User: A proline set within a strand marks this site on the LPS-assembly lipoprotein LptE from Pistricoccus aurantiacus.

The target is MQRRTFLTRMALYSILGVATLNLSGCGFHLRGLGDTSLGVERLTLEAPNAPLTEEVQNALEQVGTKLDKNAPLRLTLGREETQERELGIRDAGKQDIELTLRAPFSVQRKKDGAYLIHPQQIEVFNVVDTQDSNLLARDDRLTEARQELRQRAAEQLLDRLRPLSVDSVR

The starting 65-residue minibinder is SDDYDYPDDFTELERLRFRLFMLDVELMQLEEEGDPDDEEDRQEMARTKRAIAITKQAIAAVEAQ

A model of the two together, with the target as the first chain:
Amino acid sequence: MQRRTFLTRMALYSILGVATLNLSGCGFHLRGLGDTSLGVERLTLEAPNAPLTEEVQNALEQVGTKLDKNAPLRLTLGREETQERELGIRDAGKQDIELTLRAPFSVQRKKDGAYLIHPQQIEVFNVVDTQDSNLLARDDRLTEARQELRQRAAEQLLDRLRPLSVDSVR
Amino acid sequence: SDDYDYPDDFTELERLRFRLFMLDVELMQLEEEGDPDDEEDRQEMARTKRAIAITKQAIAAVEAQ
């Protein structure tokens, strides 16, 4: 019961977020638009110590945004949650695993607390081919897949910040 | 297992603000997908609203210092 309710919440956010992400990702070349920089010079990042937080920090630094506790905008990044779902009927003992990573975030102007971006979810997924007979290789693949998801989540987060950079500079 | 490990320099206000953020996210999810006719969902929403109110009061108390 509770797990079905949780999956329903994720499905609702997935439908809304996937539609937005698909439009942005499919036709706009988000990574190629001279678009590695944000117009936002500085951000305050409020987030837990977590691997996703490190990826977001790295992505912001790579595009030239400084993390500054005194910045006028606050990016709040919540806990990443990862779900594993076994797919399909396997043969020879192999099983594909769908990994889904979700994390909530928001952006506020500190001056008045106004949301420039209301709380919402980043959602990314991939499919991992596993092998039953080699637990170490399976663990390595899953670890690598989770890291790939974190990198893609960070990239999507920065894409969602792009409209802010126009408004914030102005 | 759900406890966060915060940066060492996270202040009490920052921890409370982050808690409020996570509660707001939870409430939004409950409002989007909860069944208002289901007693368990109503109780969970009420508990979340109560936690939000308590957290806002704690933030106000810290800001008044």

How does it sit?

Reply: All structures and binding outcomes here are computed, not measured. The binder's first helix crosses that proline, target Pro104, while its N-terminal loop lies by target Pro48 and Asn49. Each variant makes swaps in the parent, the best binder so far.

User: Is the E14Q, R17Q, F21W, E40R variant a weaker or stronger partner?

Reply: Far weaker, the predictions suggest. No reliable pose emerges. In the parent, Glu14 and Arg17 form salt bridges with target Lys69 and Glu46, and Phe21 rests against Pro104. Lost charges or added bulk could be responsible.

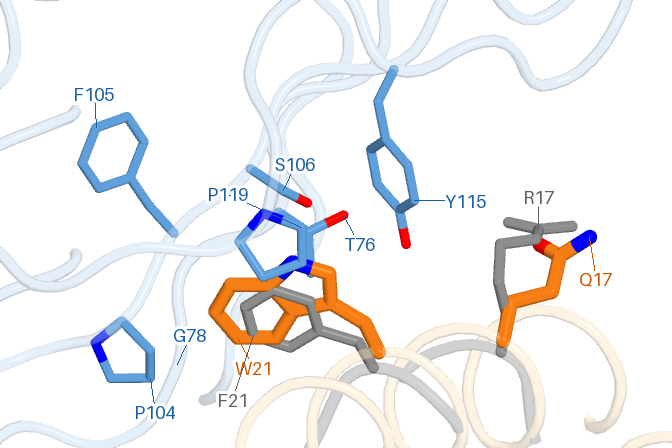
F21W and R17Q overlaid on the parent's pose near target Thr76 and Pro104, with old side chains gray, new ones orange and target residues blue. In every panel, a dashed line is a polar contact in that particular model; the text follows the consensus of the predictions, so the two can differ.

User: Do F10W and Q29E damage the interface?

Reply: No, predicted binding benefits, making this the parent. The larger ring at 10 adds target Ala47 to its Glu46 contact. Binder Glu29 hydrogen-bonds to target Gln121, which glutamine only grazed. Either could help.

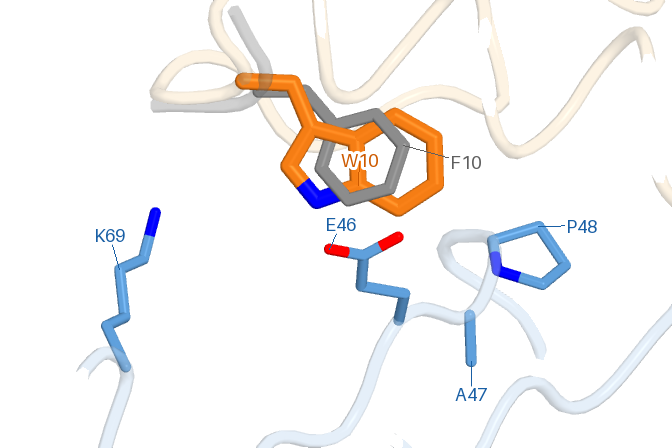
F10W beside target Glu46, Ala47 and Pro48.

User: Does the D5W, D9A variant bind more tightly than the parent?

Reply: No, far less tightly in the model. It finds no dependable pose. The binder's aspartates paired with target Arg79 and Lys69, so this loop may need acidic partners for those positive charges.

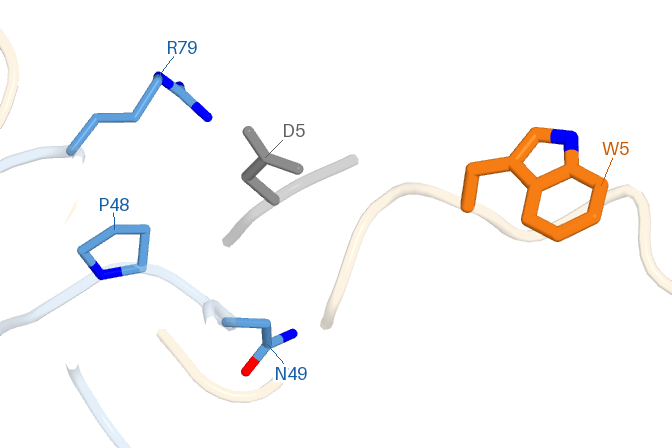
D5W overlaid on the parent's pose near target Asn49 and Arg79.

User: Y4F with E14Q would impair recognition. True?

Reply: Not true; predicted recognition stays about steady, and the parent remains. Neither ring at 4 holds a steady contact. Binder Gln14 trades a salt bridge with target Lys69 for a hydrogen bond to Glu46, removing a like-charge pairing. These effects may cancel.

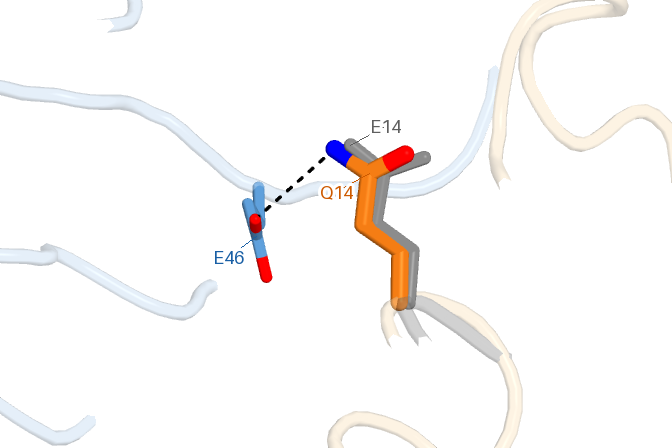
E14Q beside target Glu46, with the parent overlaid on the new pose.

User: Should I expect D5Y and P7Y to leave binding intact?

Reply: Expect a change, much for the worse. No credible pose forms. Binder Asp5's bridge to target Arg79 is forfeited again, and a bulky ring replaces the proline lying against Asn49, possibly disturbing the loop.

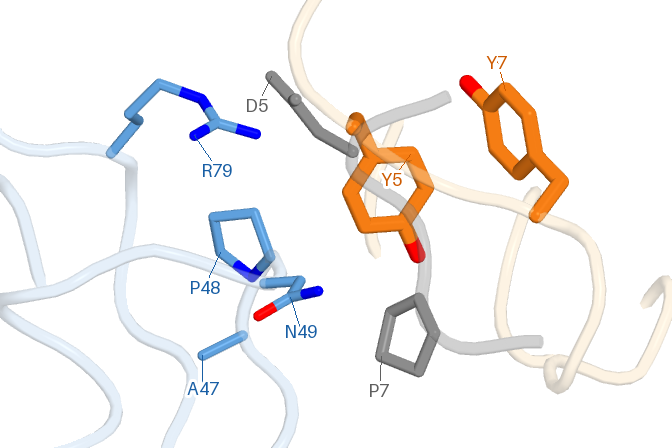
D5Y and P7Y near target Pro48, Asn49 and Arg79.

User: Summarise the consequence of P7Q with D24F.

Reply: Reduced predicted binding. Binder Gln7 hydrogen-bonds to target Ala47's backbone, and Phe24 meets Pro119 where aspartate only brushed Tyr115. But the loop loses its backbone bonds to Asn49 and its bridge to Lys69, apparently the greater cost.

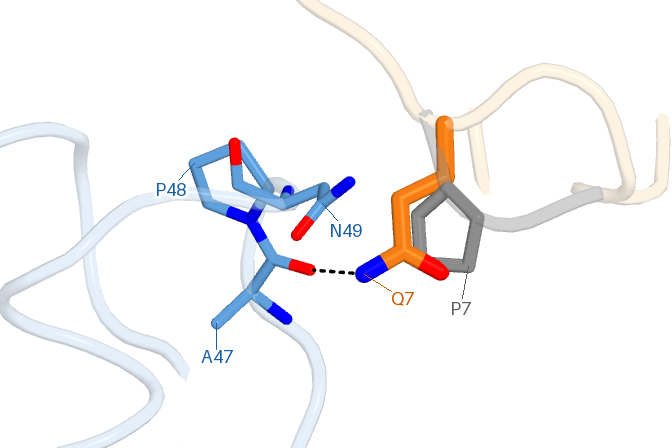
P7Q beside target Ala47, Pro48 and Asn49.

User: Is the D2P, P7E, E14Q, M28Y variant weaker or stronger?

Reply: Stronger, by prediction, and it becomes the parent. The pose shifts. Binder Glu7 takes over hydrogen bonding to target Asn49, packs against Pro48 and bridges to Arg79, a charge pairing proline cannot offer. Binder Asp5 now pairs with Lys69, Tyr4 reaches Leu45, and Tyr28 meets His118. Position 14 sheds its charge beside Glu46, while Pro2 makes no lasting contact. No swap earns sole credit.

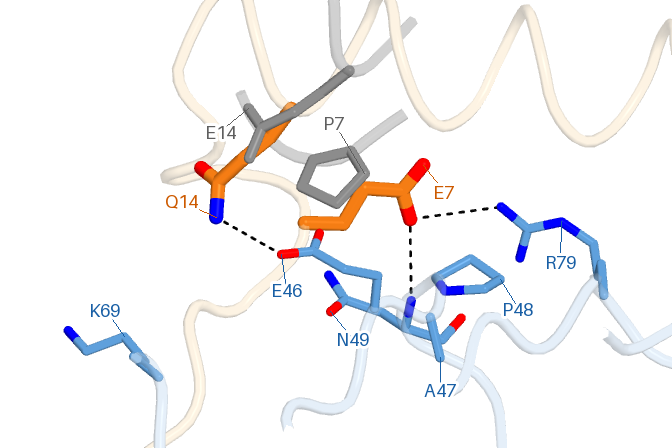
P7E and E14Q near target Glu46, Asn49, Lys69 and Arg79.

User: Do S1G and Y4F harm the interface?

Reply: No, modelled binding benefits, and both carry forward. The pose moves again. Binder Phe4 gives up tyrosine's hydrogen bond to target Ala47 and its Leu67 contact but keeps Leu45 and Gln57. Binder Asp3 picks up Leu67, and Gly1 grazes Lys69. Y4F may matter now that the ring touches the target, though S1G could contribute.

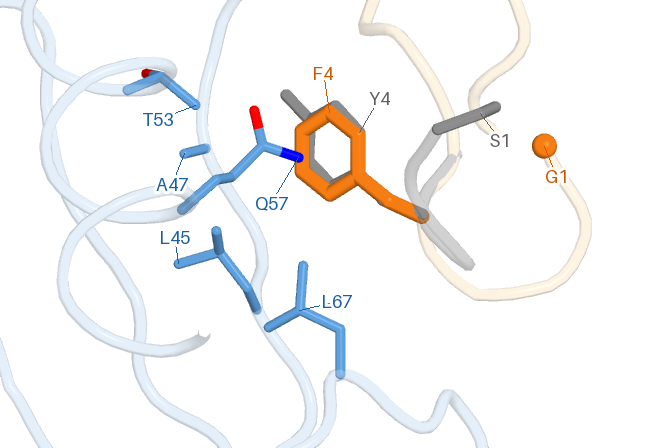
Y4F and S1G near target Leu45, Gln57 and Leu67, with the previous binder overlaid on the new pose.

User: Does Q14F with M45G bind more tightly?

Reply: No, predicted binding is far looser. No trustworthy pose appears. Phenylalanine cannot replace binder Gln14's hydrogen bond to target Glu46. Binder Met45 had no steady contact, but glycine could destabilise its helix.

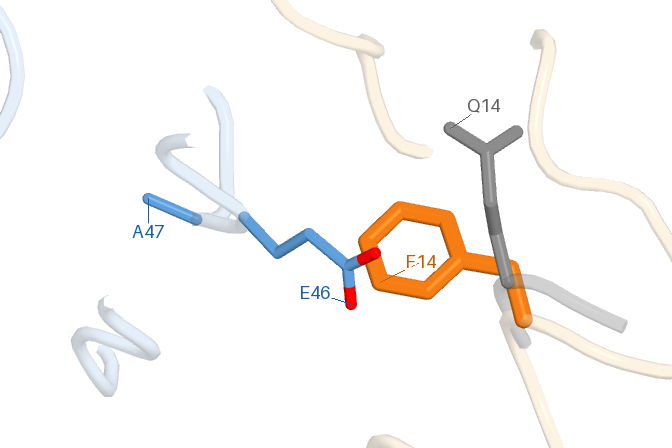
Q14F near target Glu46 and Ala47.

User: F4Y, D5Y, D24Q and P36E would impair recognition. True?

Reply: True, predicted recognition suffers badly. Binder residue 4 leaves target Leu45, Tyr5 exchanges the Lys69 bridge for packing against Gln57, and Glu7 loses its Asn49 bonds. Gln24 still bonds to target Tyr115 and position 36 stays clear, so the N-terminal loop seems the likelier cause.

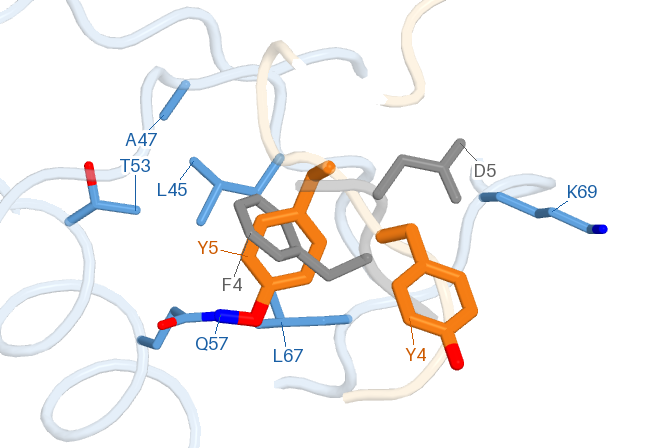
F4Y and D5Y near target Leu45, Gln57 and Lys69.

User: Should D3E and R17Q leave binding intact?

Reply: No, expect it to worsen greatly. Binder Glu3 retains target Leu67, but Gln17 scarcely reaches Arg74, and the shifted pose costs Glu7 a bond to Asn49. Arginine's long side chain may provide useful packing despite the like charges.

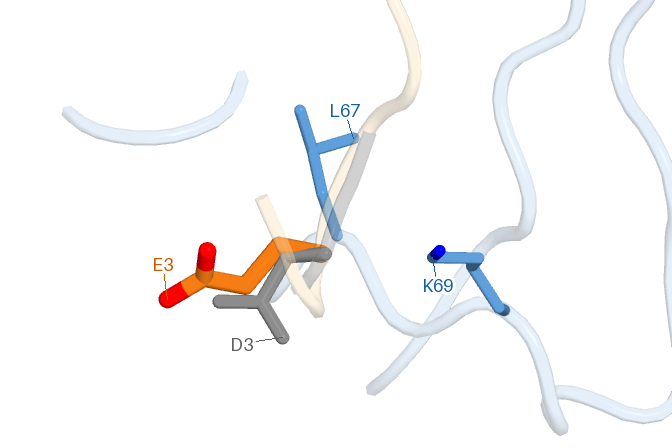
D3E beside target Leu67 and Lys69.

User: What is the consequence of R17W with V25Y?

Reply: Sharply reduced predicted binding. The model settles on no pose. Binder Arg17 lay against target Arg74, and Val25 against Pro104 and Pro119; large rings may crowd either spot.

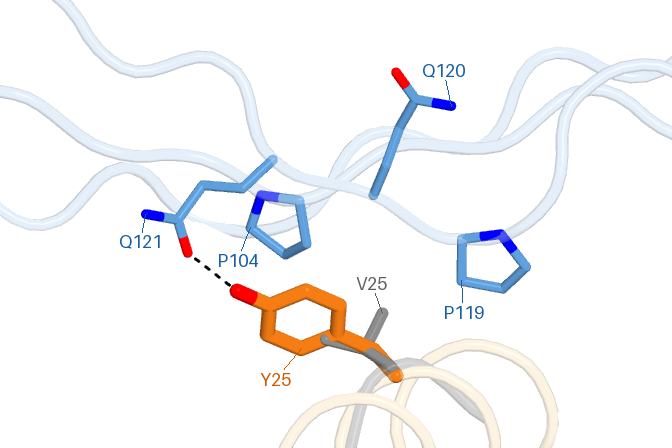
V25Y near target Pro104, Pro119 and Gln121.

User: Is the Y6F, F21W variant weaker or stronger?

Reply: Much weaker, as modelled. Either ring at 6 only skims target Asn49. Binder Trp21 keeps phenylalanine's contacts and adds a hydrogen bond to Ser106, but the pose shifts, losing contacts with target Leu67, Glu46 and Arg74. The larger ring may displace the helix.

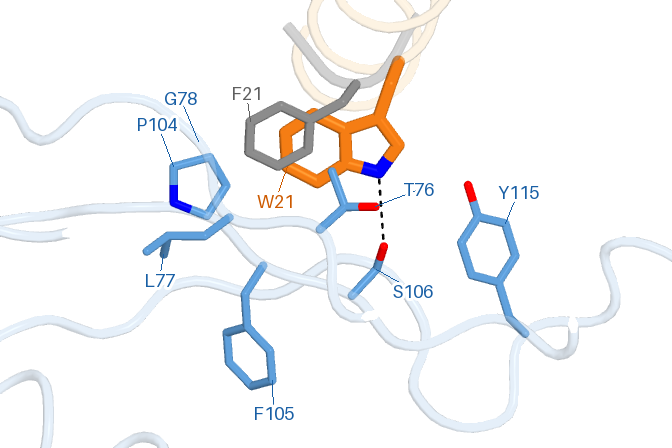
F21W among target Thr76, Gly78, Pro104 and Ser106.

User: Do Q14M and E32D damage the interface?

Reply: Yes, predicted binding suffers greatly. Binder Met14 loses the hydrogen bond to target Glu46, although Arg17 gains a bridge there. Neither acid at 32 has a steady contact, so the lost bond is suspect, but contacts hardly explain so large a drop.

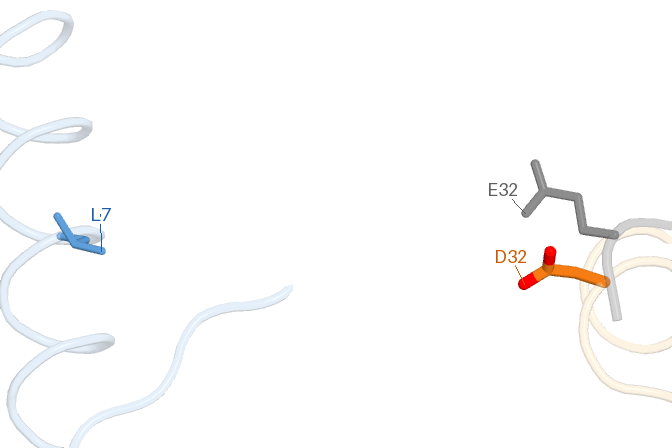
E32D with target Leu7.

User: Does E7V with E29A bind more tightly?

Reply: No, far less tightly by prediction. No convincing pose remains. Binder Glu7 engaged target Asn49 and Arg79, while Glu29 engaged Arg102 and Gln121. Nonpolar replacements cannot pair with either arginine.

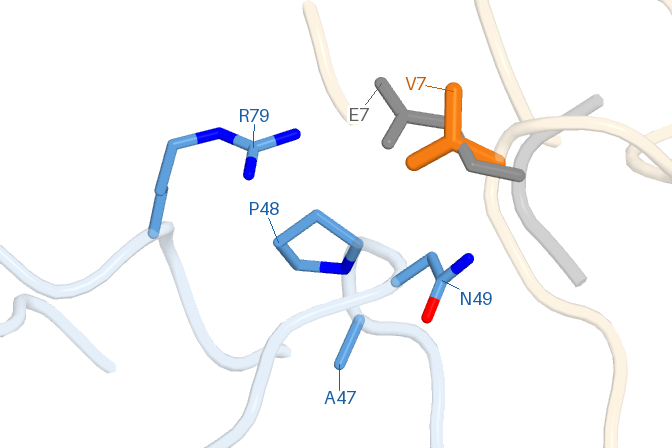
E7V near target Pro48, Asn49 and Arg79.

User: D5E, Q14D, V25F and P36E would impair recognition. True?

Reply: True, and severely in the model. Binder Glu5 loses the bridge to target Lys69, and both it and Asp14 sit near Glu46, probably repelling it. Phe25 adds target Gln120 and Gln121, but the pose shifts and Glu29's bond to Gln121 goes. Position 36 remains uninvolved.

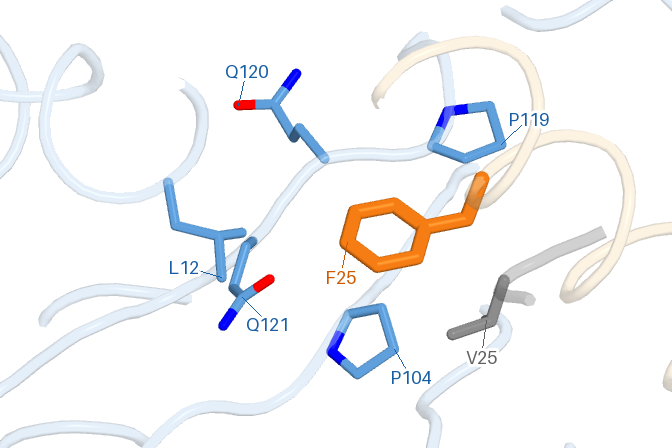
V25F near target Pro104, Pro119, Gln120 and Gln121.

User: Which design is best overall?

Reply: The parent carrying S1G, D2P, Y4F, P7E, F10W, E14Q, M28Y and Q29E, predicted to bind far better than the start, with a confidently modelled interface.

Its sequence is GPDFDYEDDWTELQRLRFRLFMLDVELYELEEEGDPDDEEDRQEMARTKRAIAITKQAIAAVEAQ

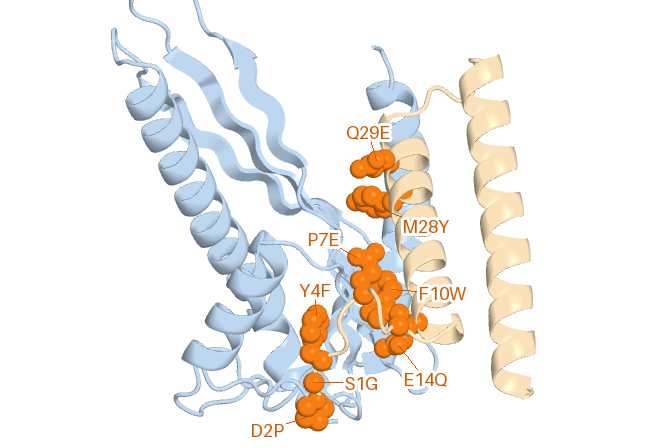
The final complex, with target pale blue, binder pale orange and changed side chains as orange spheres.

User: What does this target want from a binder?

Reply: The predictions favor acids facing its basic residues: binder Asp5 at Lys69, Glu7 at Arg79 and Asn49, and Glu29 at Arg102. They favor binder rings on its surface: Phe4 on Leu45, Trp10 and Phe18 on Pro48, Phe21 between Thr76 and Pro104, and Tyr28 on Pro119. Neutral, polar Gln14 suits target Glu46, long Arg17 suits Arg74, Asp24 bonds to Tyr115, and compact Val25 fits against the prolines.

They disfavor larger rings at 21 or 25, nonpolar residues or aspartate at 14, replacing Asp5 or Arg17, and losing the loop's bonds to target Asn49. Because these swaps come in groups, each preference is an inference.